Target, a DUF4325 domain-containing protein from Fusobacterium: MNLVLSKIFETSVLVSPKKALQLCSMVARKIKKGDSVVIDFNGIKATTLAFLYVLFSNIVKECGKDVKSLVSIENASKELKEEFKYLKQNYKELCEKFSHLDVITA

Starting nanobody, numbered sequentially along the chain: EVQLVESGGGLVQAGGSLRLFCAASGFTFSDYDFAWLRQAPGKRREWVADIDDDGKTYYADSVKDRFTISRDNAKNTVSLQMNSLKPEDTAIYFCARLGFFNTLLPRDGDVGNAYWGQGTQVTVSS

Co-folded model of the target and the binder:
Amino acid sequence: MNLVLSKIFETSVLVSPKKALQLCSMVARKIKKGDSVVIDFNGIKATTLAFLYVLFSNIVKECGKDVKSLVSIENASKELKEEFKYLKQNYKELCEKFSHLDVITA
Amino acid sequence: EVQLVESGGGLVQAGGSLRLFCAASGFTFSDYDFAWLRQAPGKRREWVADIDDDGKTYYADSVKDRFTISRDNAKNTVSLQMNSLKPEDTAIYFCARLGFFNTLLPRDGDVGNAYWGQGTQVTVSS
């Protein structure tokens, strides 16, 4: 099943951690049923590191090892692929860095 | 069609060397990370080494300093140079194309829905 983000959120720019959590919920619901999911970045021009980290870290947390079998990412631009690469190469450090964001300084 | 074909296995004496090859086709090779996995008789499949799309390498402690993973993006091949082989290195060796989420989880022999080949047998005699 393809989740086309530009259509779901009606935008080409993904910056909101709240939308990242909403997407994670949709993915987790499908994975719980045993369905495979494609996260489709077609039409997305830009994201933030915070959006990507919140999205991918929560998908891993909710789905565990099933994520390797049931979730894929497609149609990202070259520019977005470089952001994914940065995230994967720095994921351990980002996990440590962002684990302290539970304390809101609103 | 995504295909990975391993070769280069064989019988070798302890202390010897072998070089394994993985020929990849059906996808844009330079976009992906690759791993070598192995499975000894009666044991679970284990992770041996992997190489990312920038050529950065990672090794299991049991093979570090003896094995070298490399890639050739022009030839669409991944290689594993195995030196100072021991009888405990005896296994079927598999080449796997890793997905994005493989890189966000601890390395192990469970690569999920990654594509991998039929493997090549390495036997190290004592």
């Amino acid at each position: 099943m393809n989740l086309v983000l530009s259509k779901i959120f009606e935008t080409s720019v993904l910056v909101s951690p709240k939308k990242a959590l909403q997407l994670c919920s949709m993915v987790a619901r499908k994975i719980k049923k045993g369905d495979s999911v494609v996260i489709d970045f077609n039409g997305i021009k830009a994201t933030t590191l915070a959006f990507l980290y919140v999205l991918f870290s929560n998908i891993v947390k909710e789905c565990g090892k099933d994520v390797k079998s049931l979730v894929s990412i497609e149609n990202a631009s070259k520019e977005l692929k470089e952001e994914f690469k940065y995230l994967k190469q720095n994921y351990k450090e980002l996990c440590e860095k962002f684990s302290h964001l539970d304390v809101i300084t609103a | 069609e995504v295909q990975l074909v391993e070769s280069g296995g064989g019988l070798v004496q302890a202390g010897g060397s072998l070089r394994l090859f993985c020929a990849a086709s059906g996808f844009t090779f330079s976009d992906y990370d690759f791993a070598w996995l192995r499975q000894a008789p009666g044991k679970r499949r284990e992770w041996v080494a992997d190489i990312d799309d920038d050529g950065k390498t990672y090794y299991a402690d049991s093979v570090k300093d003896r094995f070298t993973i490399s890639r050739d993006n022009a030839k669409n091949t991944v290689s594993l140079q195995m030196n100072s082989l021991k009888p405990e290195d005896t296994a079927i060796y598999f080449c796997a194309r890793l997905g994005f989420f493989n890189t966000l989880l601890p390395r192990d022999g469970d690569v999920g829905n990654a594509y991998w080949g039929q493997g090549t047998q390495v036997t190290v005699s004592s």

All structures and binding effects here are computed predictions, not measurements.

## Candidate 1: F100L, N113A

In the binder's CDR3, F100 rests against target F56, I73 and F84, while N113 hydrogen-bonds to the target backbone at K68 and S69. Against the starting design, the pair likely loses on binding. L100 reaches only F56 and A113 drops the S69 hydrogen bond, so either could be responsible. The start remains the working design.

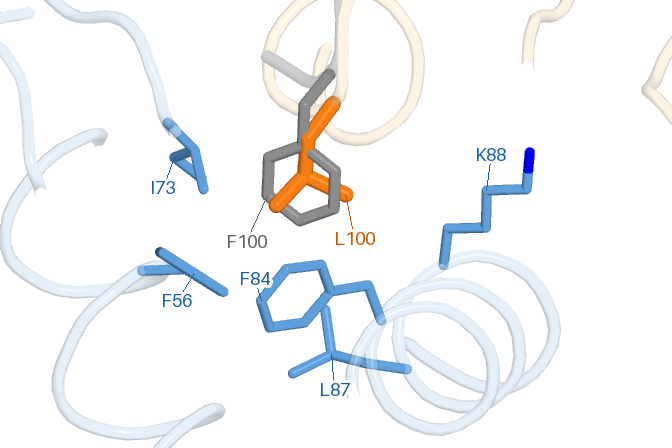
F100L near target F56, I73 and F84, with the old side chain gray, the new one orange and target residues blue. Throughout, dashed lines are the polar contacts of just the one model drawn; a bond that most other predictions lack is treated as absent in the text.

## Candidate 2: Y58H

Binder Y58, in CDR2, has no lasting contact with the target. Versus the working design, the Y58H variant is probably the stronger binder, and it is carried forward. H58 makes no lasting contact either, so the contacts leave the gain unexplained.

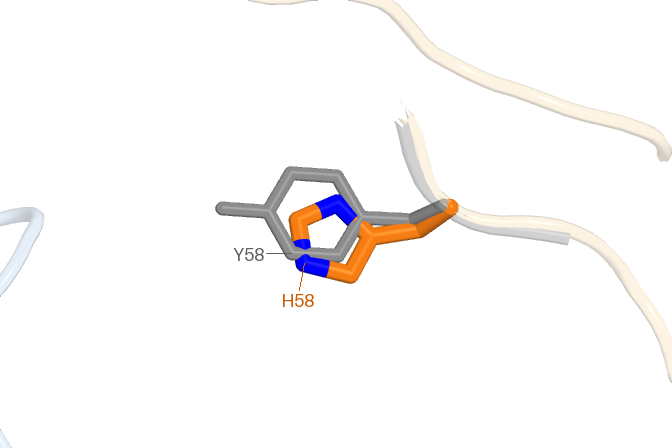
Y58H, with no target residue near enough to draw.

## Candidate 3: F101L, L104F

In CDR3, F101 sits among target F56, I59, V60, V67, V71 and I73, and binder L104 meets target V60, L87, K88 and Y91. The variant's predicted grip loosens sharply. The complex cannot be modelled reliably. Both positions stay hydrophobic, which suggests that shape matters at one or both.

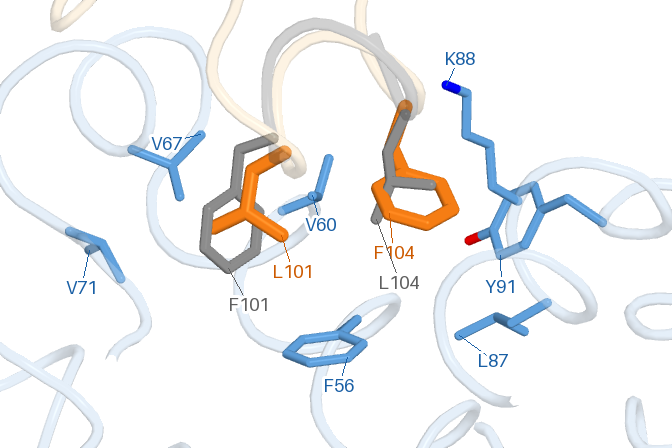
F101L and L104F near target F56, V60, V67, L87 and Y91.

## Candidate 4: F101W

This replacement enlarges the binder ring lying in the hydrophobic patch around target F56 and V67. If F101W is made, binding is likely to be poorer. W101 keeps the old contacts, touches target K68 and hydrogen-bonds to the V71 backbone. However, binder D54, N102 and L104 lose contact with target Q89, K68 and V60, respectively, perhaps because the larger ring shifts the binder.

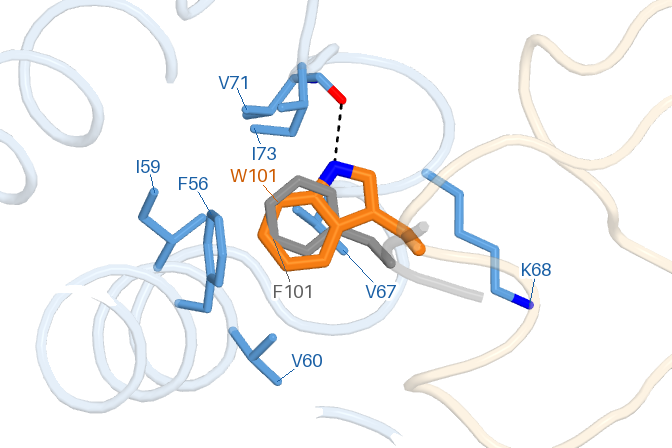
F101W among target F56, I59, V60, V67, K68, V71 and I73.

## Candidate 5: F101V, N102L

Binder F101 covers the hydrophobic patch, and its neighbor N102 leans on target K68. For this pair, predicted binding is much lower. No dependable binding geometry emerges. Valine is plausibly too short to stand in for the ring, though N102L may contribute.

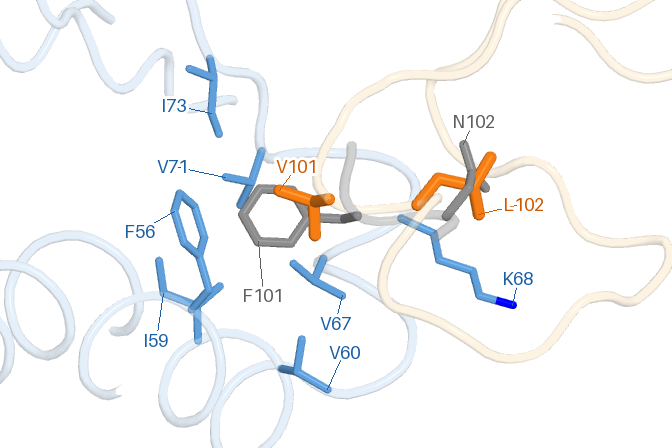
F101V and N102L near target F56, V60, V67 and K68.

## Candidate 6: D108S, V111I

In CDR3, D108 forms a salt bridge with target K68, which binder V111 only grazes. The pair likely wins on binding against the working design, and both replacements are kept.

S108 and I111 merely brush K68. Elsewhere, binder F100 gains contact with target K88, binder T103 hydrogen-bonds to it, and binder F101 reaches K68. Binder D33, D54 and N102 lose their respective links to target K88, Q89 and K68. An exposed salt bridge often contributes little, and the loop may settle better without this one.

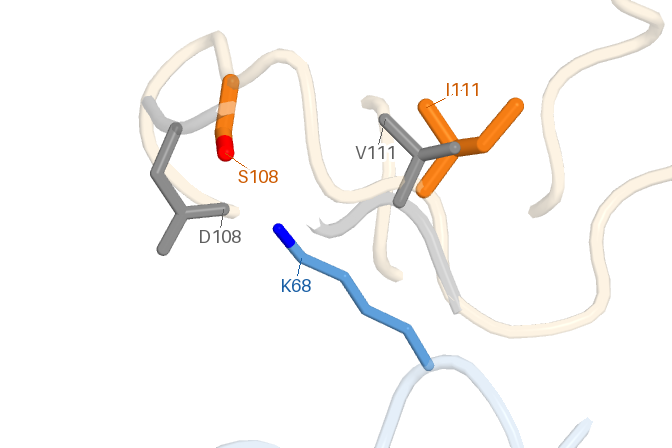
D108S and V111I beside target K68.

## Candidate 7: F100T

Binder F100 now touches target F56, I73, F84 and K88. The F100T variant is probably a far weaker binder than the working design. Its placement is uncertain, but a small, polar threonine presumably cannot cover the largely nonpolar surface under the ring.

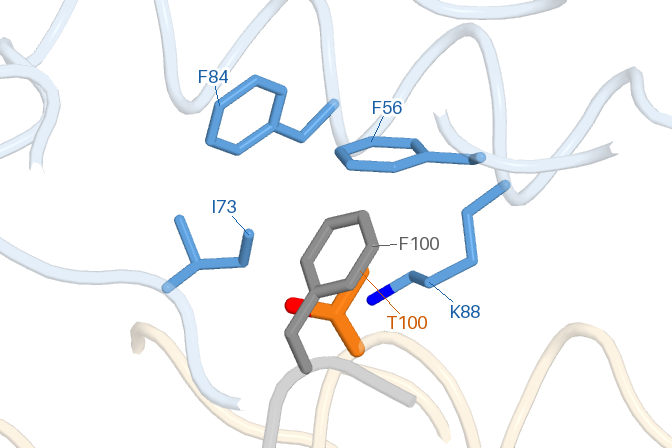
F100T near target F56, I73, F84 and K88.

## Candidate 8: F100N, D110K

Binder F100 lies on that same surface, and D110, further along CDR3, has a backbone hydrogen bond with target K68. The modelled grip loosens greatly, leaving no trustworthy structure. Asparagine may suit the nonpolar site poorly, and the new lysine may repel K68; the effects cannot be separated.

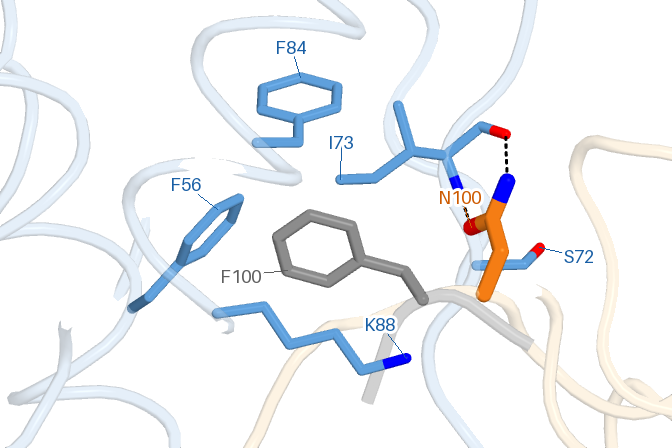
F100N near target F56, S72, I73, F84 and K88.

## Candidate 9: L105I, I111L

In CDR3, L105 lies against target V60 and K68, while binder I111 skims K68. With both replacements, binding is likely to be far poorer. The new contacts cannot be assigned. Isoleucine branches closer to the backbone than leucine, so exchanging them could distort the loop at either position.

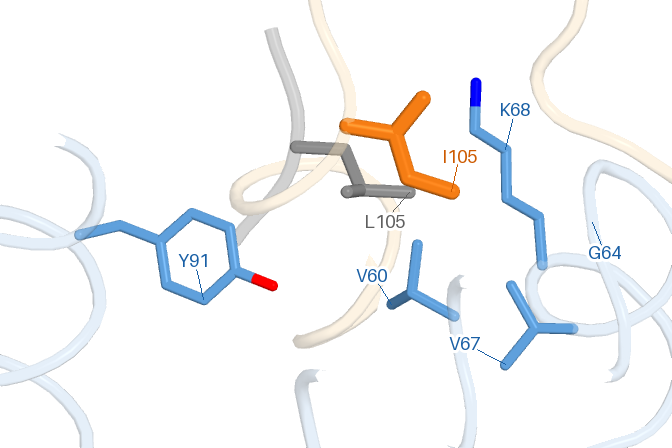
L105I near target V60, G64, V67, K68 and Y91.

## Candidate 10: D54E

Binder D54, in CDR2, forms a salt bridge with target K85. For D54E, predicted binding holds steady, and D54 stays. The longer glutamate keeps the bridge while lying near the like charge of target E82, so the extra reach appears to offer no net benefit.

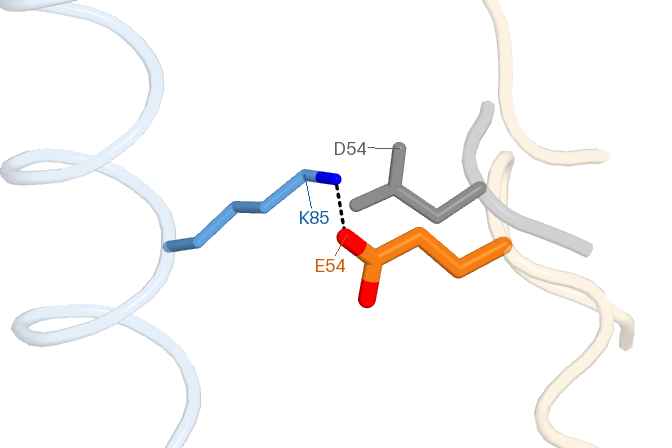
D54E beside target K85.

## Candidate 11: N102D, I111V

Both CDR3 residues make only glancing contact with target K68. Against the working design, this candidate likely wins on binding and takes its place, restoring the original V111. D102 still only grazes K68, and V111 has no persistent contact. Binder T103 loses its packing against target K88, and binder N113 its hydrogen bond to target S69. The contacts do not explain the gain, although added negative charge could suit this lysine-rich surface.

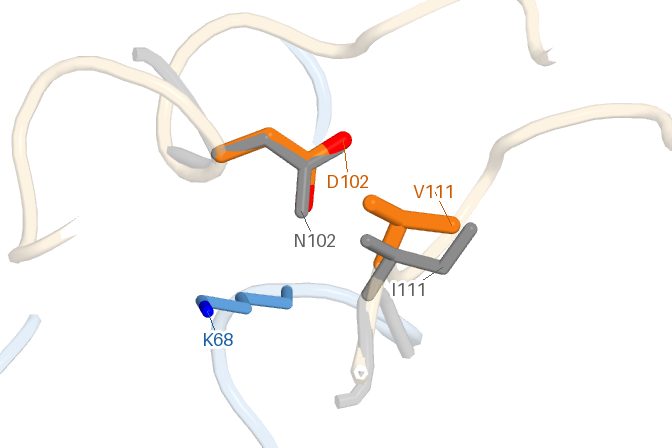
N102D and I111V beside target K68.

## Candidate 12: L104H, N113L

Binder L104 nestles against target L87, K88 and Y91. Binder N113 touches target S69 and bonds backbone to backbone with K68. Versus the working design, this variant is probably much the weaker binder. It finds no reliable position on the target. Histidine may be too polar for the leucine's site, or L113 may disturb the backbone pairing.

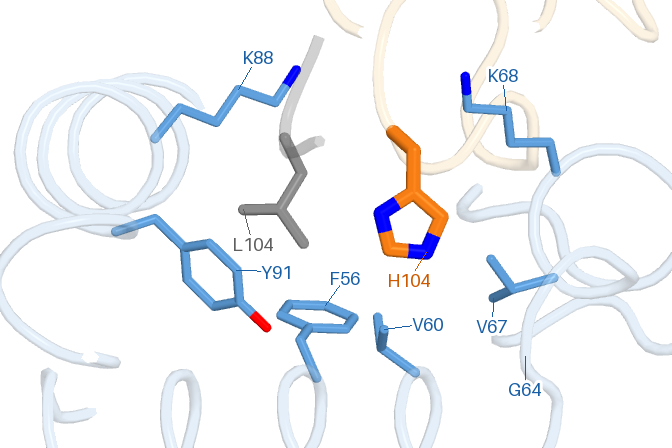
L104H, overlaid on the earlier design's pose, near target V60, K88 and Y91.

## Candidate 13: V111I

Binder V111 has no regular partner on the target. With V111I, the predicted grip neither tightens nor loosens, so valine stays. I111 also lacks a partner, though binder D31 gains a salt bridge with target K81. The tie points to N102D as the useful replacement in candidate 11 and, less directly, to D108S in candidate 6.

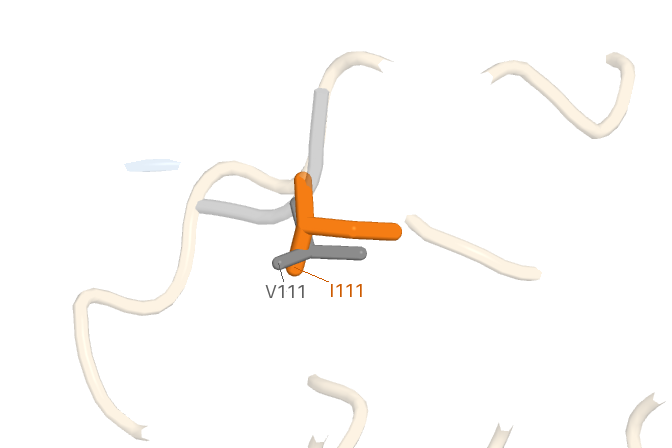
V111I, with no target residue within drawing range.

## Candidate 14: F100I, L105G

Binder F100 contacts target F56, I73, F84 and K88, with a backbone hydrogen bond to K88, while binder L105 covers target V60 and K68. If both are replaced, binding is likely to be much poorer. No credible arrangement is found. Both replacements remove nonpolar surface, and glycine may also make the loop more flexible.

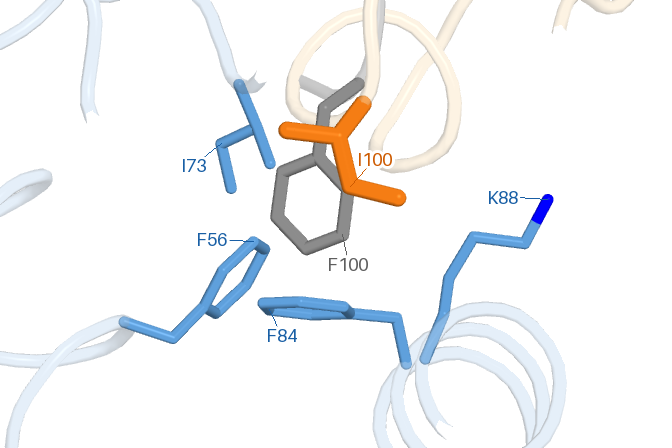
F100I near target F56, I73, F84 and K88.

## Candidate 15: F100L, T103L

In CDR3, the F100 ring lies by target F56, I73 and F84, and both F100 and T103 hydrogen-bond to target K88. For this pair, computed binding is far lower. The geometry is too uncertain to read, but losing the ring, the threonine hydroxyl or both could account for the drop.

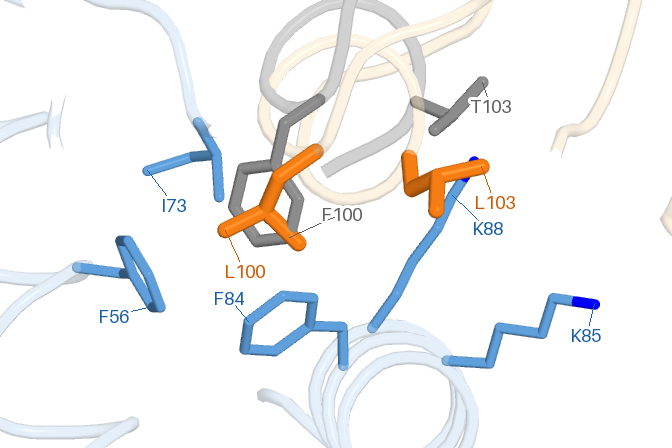
F100L and T103L near target F56, I73, F84, K85 and K88.

## Candidate 16: F100L, N113A

The first pair returns on the current working design, where F100 spans target F56, I73, F84 and K88, and N113 meets target K68 and S69. It likely loses on binding by a wide margin. L100 retains only F56, and A113 loses the backbone pairing with K68. Binder T103 and L104 also lose their links to target K88 and L87, respectively. New contacts from binder D33, D53 and D54 apparently cannot make up for a less well seated CDR3.

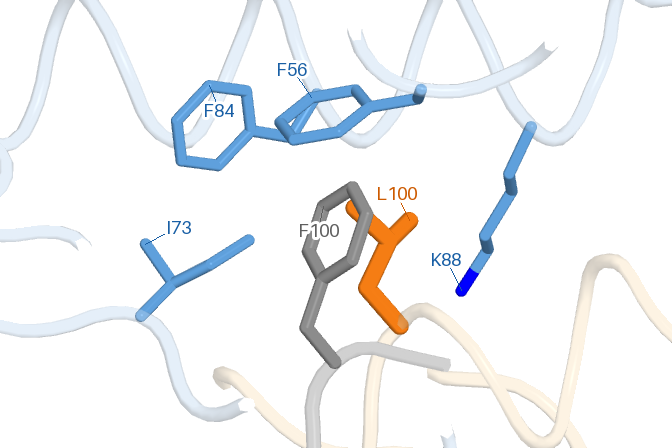
F100L near target F56, I73, F84 and K88.

## Candidate 17: Y32K

Binder Y32, in CDR1, makes no sustained target contact. Versus the working design, the Y32K variant is probably an equally good binder, and it is not adopted. K32 finds no steady partner either, which may be why the added charge matters little.

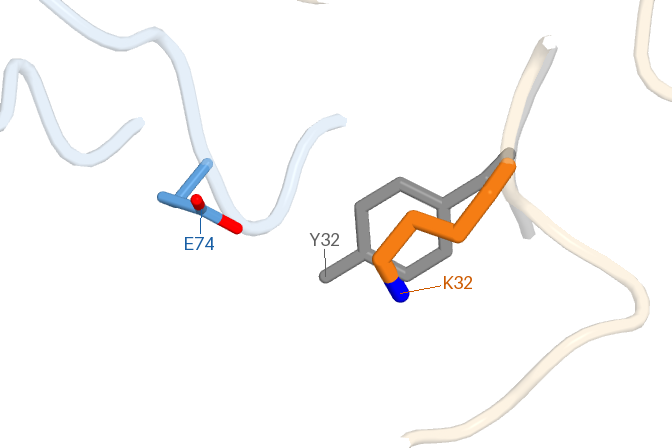
Y32K near target E74.

## The final design

The best design is candidate 11, which carries Y58H, N102D and D108S. It is predicted to bind far better than the start, with a confidently modelled interface.

Final sequence: EVQLVESGGGLVQAGGSLRLFCAASGFTFSDYDFAWLRQAPGKRREWVADIDDDGKTHYADSVKDRFTISRDNAKNTVSLQMNSLKPEDTAIYFCARLGFFDTLLPRSGDVGNAYWGQGTQVTVSS

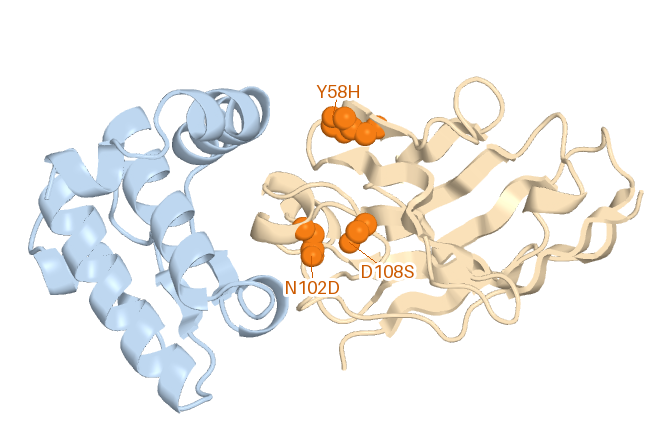
The final complex, with the target pale blue, the binder pale orange and side chains that differ from the start as orange spheres.

## What this target wants

The predictions favor a hydrophobic CDR3 centered on phenylalanines at binder positions 100 and 101. The first covers target F56, I73 and F84, and the second the adjoining patch around V60, V67 and V71. Leucine is favored at binder 104, against target L87, K88 and Y91, and at binder 105, against target V60 and K68, though that evidence comes only from paired replacements.

Polar contacts surround this core. Binder D52, D53 and D54 form salt bridges with target K85, and glutamate is tolerated at 54. Binder T103 hydrogen-bonds to target K88, while binder D110 and N113 hold target K68 through backbone hydrogen bonds. The predictions also favor binder H58 and probably D102 and S108, despite little direct contact.

They disfavor shrinking F100 to a polar residue or enlarging F101 to tryptophan, and every pair that alters binder 100, 101, 104 or 105 lowers predicted binding. The modelled gains come from keeping that core intact and adjusting the residues around it.